# Mutating a nanobody against a bacteriophage protein

The target is a bacteriophage protein from Enterobacteriaceae.

Target sequence: MFKLSESQLNRMFKSAPVFVVEGGKSIRAYHEITTTDEQGVMTETEFLFCREGDLKQGDIVIVENQRFKVQYIKRNGDNTSDCFITLAGGAHARYR

Starting nanobody, numbered sequentially along the chain: EVQLVESGGGLVQPGGSLTLSCAASGFISVLDVFAWYRQAPGKKRELVAAILIGDVTNYMDSVKGRFTISRDNAKNSVYLQMNSLRAEDTAVYYCARARKPSAPVDSWGQGTLVTVSS

Co-folded model of the target and the binder:
Amino acid sequence: MFKLSESQLNRMFKSAPVFVVEGGKSIRAYHEITTTDEQGVMTETEFLFCREGDLKQGDIVIVENQRFKVQYIKRNGDNTSDCFITLAGGAHARYR
Amino acid sequence: EVQLVESGGGLVQPGGSLTLSCAASGFISVLDVFAWYRQAPGKKRELVAAILIGDVTNYMDSVKGRFTISRDNAKNSVYLQMNSLRAEDTAVYYCARARKPSAPVDSWGQGTLVTVSS
Repeated sequence: MFKLSESQLNRMFKSAPVFVVEGGKSIRAYHEITTTDEQGVMTETEFLFCREGDLKQGDIVIVENQRFKVQYIKRNGDNTSDCFITLAGGAHARYR
Repeated sequence: EVQLVESGGGLVQPGGSLTLSCAASGFISVLDVFAWYRQAPGKKRELVAAILIGDVTNYMDSVKGRFTISRDNAKNSVYLQMNSLRAEDTAVYYCARARKPSAPVDSWGQGTLVTVSS
């Protein structure tokens, strides 16, 4: 559609929720959960939409008081990324 | 797969106002970009206005100050308030969706005709 300026990126994320990343930084992102139907198989996809570079693969992000690991990052080509996340583990998945 | 249905087009005198509505259904994300395009007879379809997450908006120069794009996420609806209409605004107006700001339009509505004439 069109390219995003730095000012537009800043405005898009200014009011986004804040998420803590283990290691002491915080990021602004939009948490998205979508369900896809691929030939009768329902798959839930969970990601954080953020500025490109805010997260890297392997980062642990606290979402709803639970630890999530960034498994895969899709760069969108507009200085934003979809950062796909899954729960980091059993009893240790809770935020501390 | 998003379905987009426009409404609100019609005949209006110069200087008048109209509100176009676009109802979206199907797979819709708050991250989706919605836009209004228009196409006059014999001309290429052109971007009129777009709205992104955070209510970030873009307008073509000739409509700035006269048109306002907005959305209601609870209703999955996008609106174009058109004020101070001119004859050159006469066109078929299309609602459009893209998954990301940089992505091409992947869904179009059927269009709604706006005629500005005395």

All structures and effects on binding here are computed, and none has been tested experimentally.

## Round 1: V33P + I53G

The binder's V33, in CDR1, rests against target M1, while I53, in CDR2, meets target M12 and Y30. Does V33P + I53G make a better binder than the starting design?

Prediction: No, it is expected to be a far poorer binder.

The variant cannot be placed reliably on the target. Proline may distort CDR1, and glycine removes a hydrophobic side chain, but their effects cannot be separated.

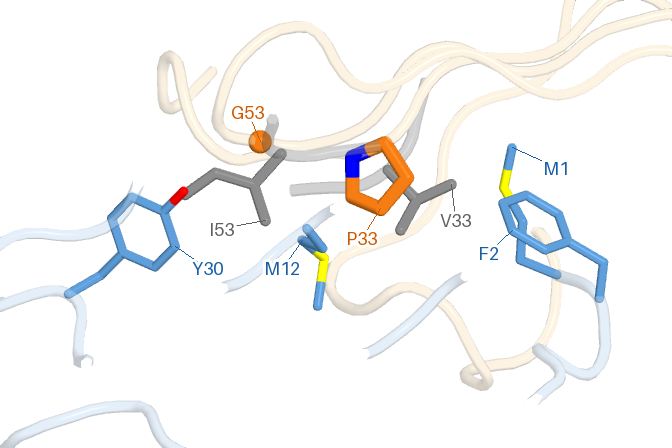
V33P and I53G near target M1, F2, M12 and Y30, with old side chains gray, new ones orange and target residues blue. The close-ups each come from a single predicted structure, whose polar contacts are dashed; a bond that most other predictions lack is treated as absent in the text.

## Round 2: D32S + L52F

Binder D32 has no stable target partner, while L52 lies against target F2 and M12. What happens to affinity with D32S + L52F?

Prediction: Computed affinity rises sharply, and this becomes the current lead.

F52 keeps both partners and adds target L4, while S32 stays unengaged. Elsewhere, binder L47 reaches target F2 and hydrogen bonds around CDR3 rearrange. The ring plausibly fills the hydrophobic patch better, though neither mutation is tested alone.

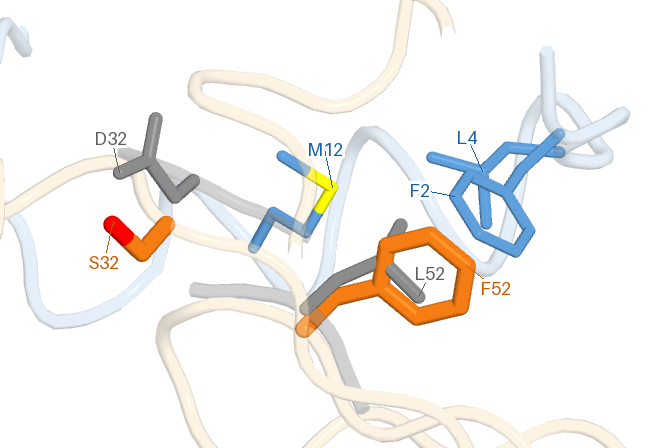
D32S and L52F with target F2, L4 and M12.

## Round 3: S29R + V56F

Binder S29 grazes target E32, and V56 sits against target Q8, R11 and M12. Would S29R + V56F be a stronger or weaker candidate?

Prediction: Weaker, as modeled.

R29 only brushes target E32 and T34, forming no salt bridge. F56 adds target L4, which binder P101 loses. The larger side chains may fit less comfortably, but the contacts show no clear cause.

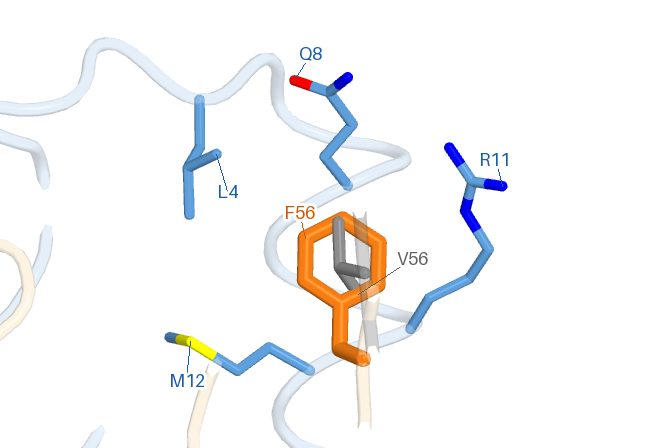
V56F with target L4, Q8, R11 and M12.

## Round 4: K100R + S102G

In CDR3, K100 forms a salt bridge with target D82 and a hydrogen bond to N76, near the target's like-charged K74. Binder S102 rests on target N76 and D78. Does K100R + S102G beat the current lead?

Prediction: No, predicted binding is much poorer.

R100 keeps the salt bridge and meets target F47 but loses the N76 bond. G102 only skims target M1, N76 and D78. Both changes may loosen this polar region.

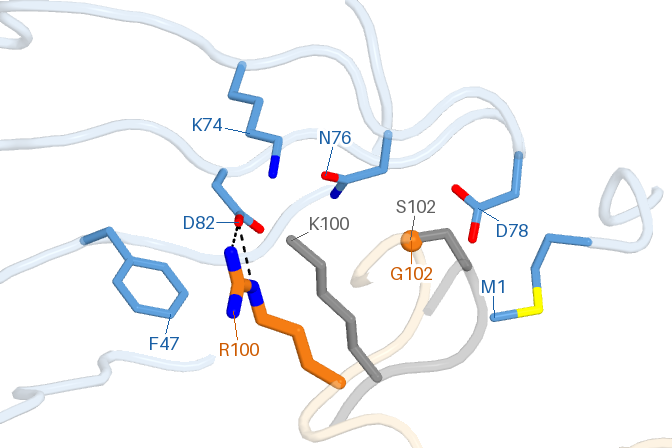
K100R and S102G with target M1, F47, K74, N76, D78 and D82.

## Round 5: N58I

In CDR2, N58 hydrogen-bonds to target Q8 and the backbone of target K3. What does N58I do to affinity?

Prediction: Modeled affinity holds about steady, and the current lead stays.

I58 lightly touches target F2, L4 and Q8. A little hydrophobic contact may offset the lost hydrogen bonds in this setting.

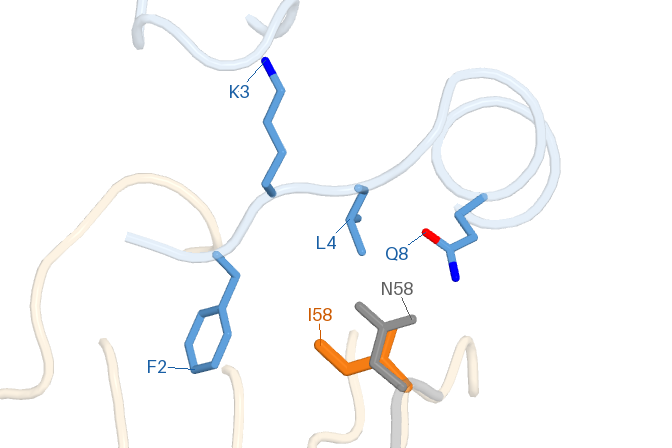
N58I with target F2, K3, L4 and Q8.

## Round 6: A35L + Y59R

Binder A35 touches target F2, while Y59 has no lasting contact with the target. Is A35L + Y59R a stronger or weaker candidate?

Prediction: Stronger, by computed estimate, so both mutations carry forward.

L35 lies against target M1, R59 brushes target F2, and binder S102 gains a hydrogen bond to target D78. Leucine's longer hydrophobic side chain may suit methionine, although either mutation could supply the gain.

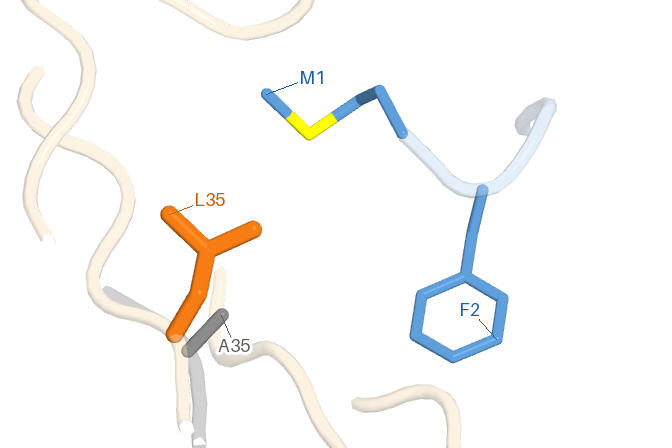
A35L with target M1 and F2.

## Round 7: N58I

In the current lead, N58 contacts target F2 and hydrogen-bonds to target Q8. Does N58I make a better binder in this background?

Prediction: No, it is predicted to be poorer.

I58 keeps F2 but loses the Q8 bond. Binder L35 and F52 gain contact with target F2, while S102 trades target D78 for N76. Here the added packing apparently fails to repay the lost polar interactions.

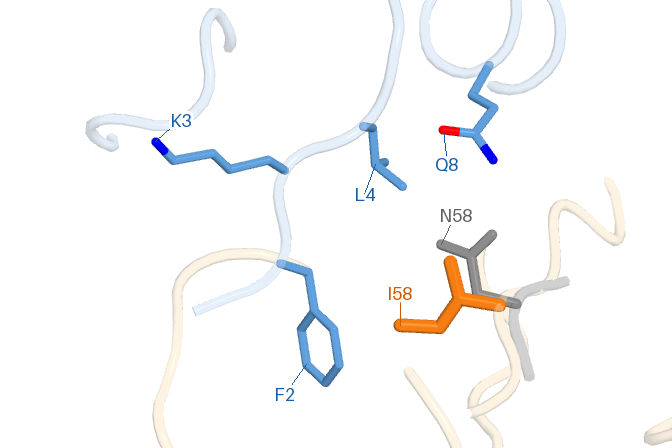
N58I beside target F2, K3, L4 and Q8.

## Round 8: G54N

G54, in CDR2, has no side chain and no consistent target contact. How does affinity respond to G54N?

Prediction: Expected affinity rises, and N54 joins the current lead.

N54 hydrogen-bonds to the backbone of target R11 and rests against target M12. This mutation stands alone, so it earns the credit. Its amide probably helps by anchoring a previously idle position to the target's helix.

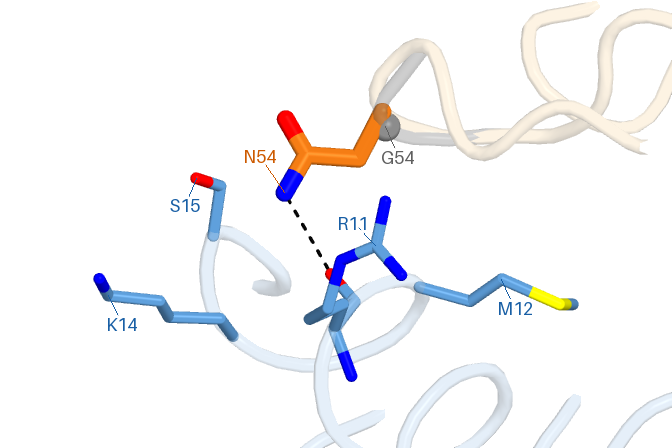
G54N with target R11, M12, K14 and S15.

## Round 9: V30I + K100R

Binder V30 leans on target Y30, and K100 bonds with target N76 and D82. Would V30I + K100R strengthen or weaken the candidate?

Prediction: It looks weaker in the model.

I30 keeps the same partner. R100 retains the salt bridge and lies against target F47 and F49, but again lacks the N76 bond. Lysine may fit this site better, though arginine is never tested alone.

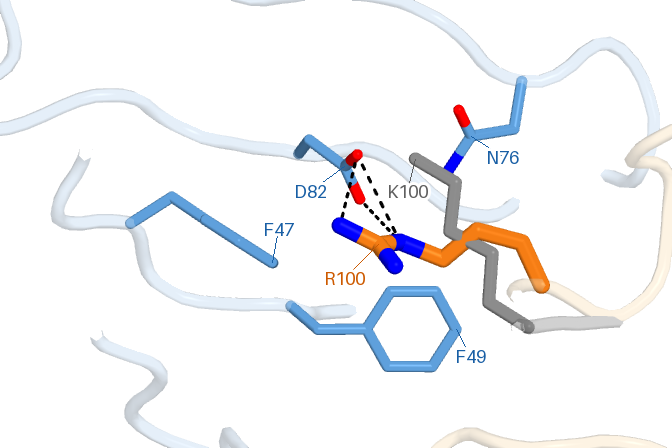
K100R with target F47, F49, N76 and D82.

## Round 10: P101N

P101, in CDR3, sits against target F49. Is the P101N version a better binder than the current lead?

Prediction: No, its computed binding is poorer.

N101 meets target M1 and F2, hydrogen-bonding to the F2 backbone and to D78. However, binder L35 and L47 lose target M1. Proline's rigidity may hold the loop in a shape worth more than the new bonds.

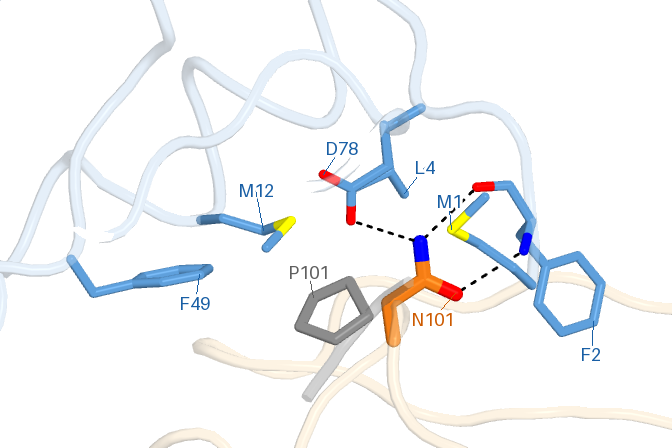
P101N with target M1, F2, L4, M12, F49 and D78.

## Round 11: K100V + S102Y

Binder K100 pairs with target D82 and N76, while S102 bonds to the N76 backbone and touches target D78. What happens to affinity with K100V + S102Y?

Prediction: Modeled affinity falls steeply.

V100 touches target F47 but gives up lysine's polar bonds. Y102 reaches target M1 and hydrogen-bonds to target D78 and the F2 backbone. Losing the D82 salt bridge may outweigh these gains, even with a new bridge from binder R99 to target E32. Tyrosine's bulk could also contribute.

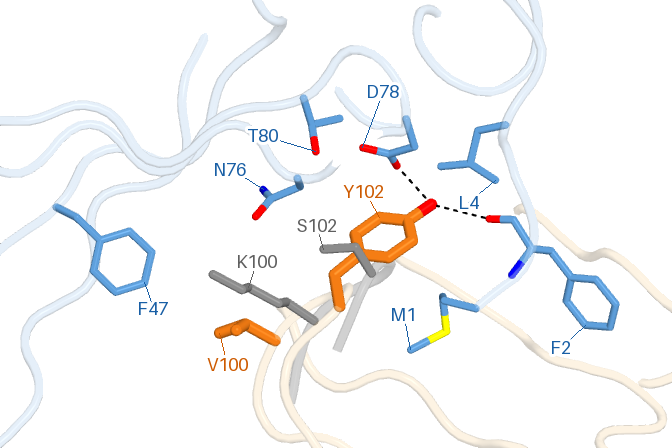
K100V and S102Y with target M1, F2, F47, N76 and D78.

## Round 12: L31Q + S102Y

In CDR1, L31 nestles among target Y30, E32, F47 and F49, while binder S102 sits against target N76 and D78. Is L31Q + S102Y a stronger or weaker candidate?

Prediction: Much weaker, as computed.

Q31 hydrogen-bonds to E32 but loses Y30 and F47. Y102 leaves N76 and bonds to the target backbone at F2 and L4. Polar glutamine probably suits the aromatic patch less well, though tyrosine may share the blame.

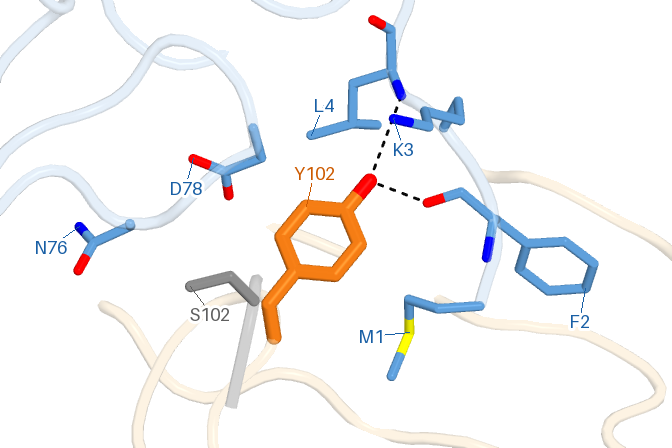
S102Y with target M1, F2, K3, L4, N76 and D78.

## Round 13: F52D + S102D

Binder F52 now contacts target M1 and L4, and S102 adjoins target N76 and D78. Does F52D + S102D improve on the current lead?

Prediction: No, it is expected to bind far more poorly.

No dependable binding arrangement emerges. Plausibly, D52 puts a charge into a hydrophobic patch while D102 repels target D78.

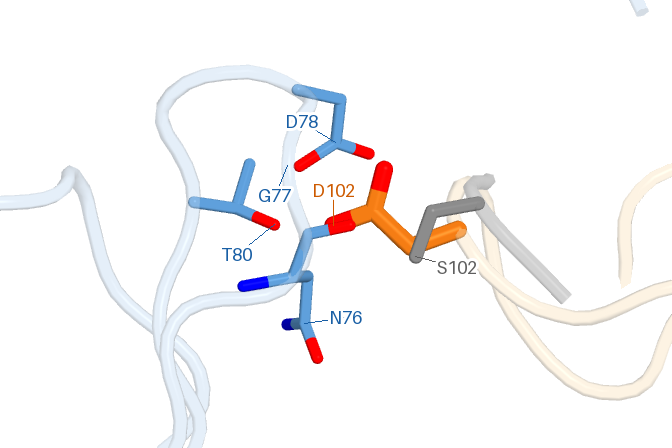
S102D, with the variant laid onto the earlier design's pose, near target N76, G77, D78 and T80.

## Round 14: N58I

With N54 in place, binder N58 still touches target F2 and hydrogen-bonds to target Q8. How does N58I affect affinity now?

Prediction: Computed affinity falls.

I58 retains only F2. Binder L35 and L47 lose target M1, and binder A50 loses target F2. Across its trials, isoleucine seems at best to break even against asparagine's hydrogen bonding, depending on its surroundings.

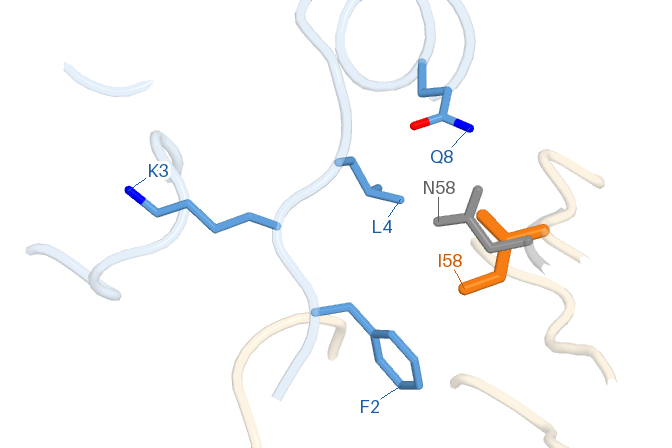
N58I near target F2, K3, L4 and Q8.

## Round 15: F52W

The ring of binder F52 rests on target M1 and L4. Would F52W give a stronger or weaker candidate?

Prediction: Weaker, the modeling suggests.

W52 contacts target F2, L4 and M12 but leaves M1, and binder S102 loses its bond to the target's N76 backbone. The larger ring may nudge the interface out of its preferred fit.

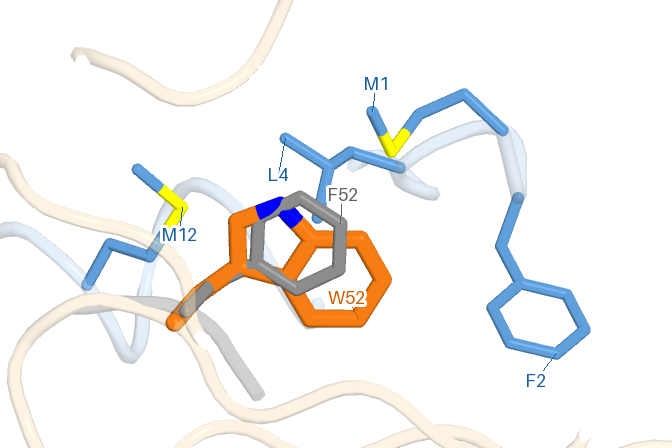
F52W with target M1, F2, L4 and M12.

## Round 16: S102G

Binder S102 lies against target N76 and D78 and hydrogen-bonds to the N76 backbone. What happens to affinity with S102G alone?

Prediction: Expected affinity drops sharply.

G102 bonds to D78 through its backbone but loses serine's packing and its link to N76. Glycine may also make CDR3 too flexible. This mutation could therefore explain much of the decline in round 4.

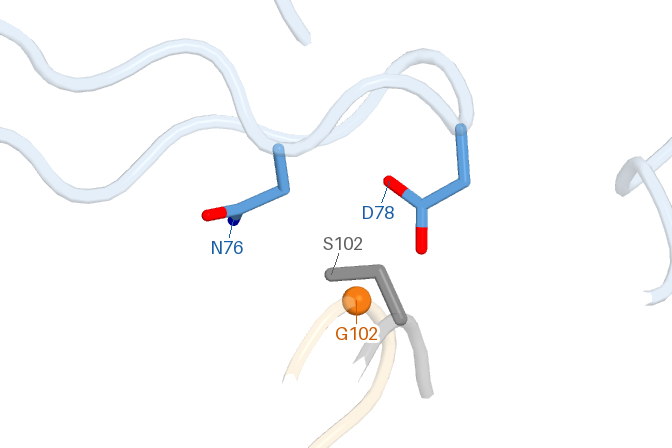
S102G with target N76 and D78.

## The resulting design: D32S + A35L + L52F + G54N + Y59R

The best design is the lead from round 8, which is predicted to bind far better than the starting nanobody and has a confidently modeled interface.

Final sequence: EVQLVESGGGLVQPGGSLTLSCAASGFISVLSVFLWYRQAPGKKRELVAAIFINDVTNRMDSVKGRFTISRDNAKNSVYLQMNSLRAEDTAVYYCARARKPSAPVDSWGQGTLVTVSS

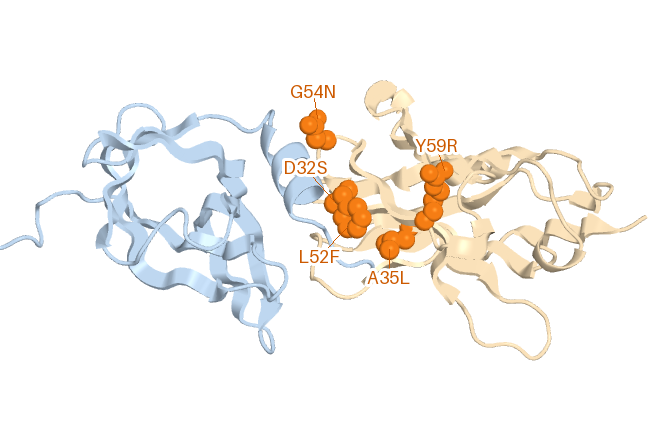
The final complex, with the target pale blue, the binder pale orange and side chains that differ from the start as orange spheres.

## What this target wants from a binder

The predictions favor hydrophobic cover for the target's N-terminal M1, F2 and L4, supplied by binder L35, L47, A50 and F52. At position 52, phenylalanine fares better than tryptophan. Binder V30, L31, I53 and P101 offer similarly nonpolar surfaces to the aromatic patch of target Y30, F47 and F49.

Around these patches, the predictions favor well-placed polar groups. Binder N54 and N58 hydrogen-bond to the target's helix at R11 and Q8, with compact V56 alongside. In CDR3, lysine at 100 pairs with target D82, and a small serine at 102 fits against target N76 and D78.

The modeled results argue against glycine at 102, asparagine at 101 and isoleucine at 58. More tentatively, since the evidence comes from paired mutations, they discourage replacing K100, putting polar or charged groups at 31 or 52, adding bulk or negative charge at 102, and combining proline at 33 with glycine at 53. New hydrogen bonds appear most useful when they leave the existing packing intact.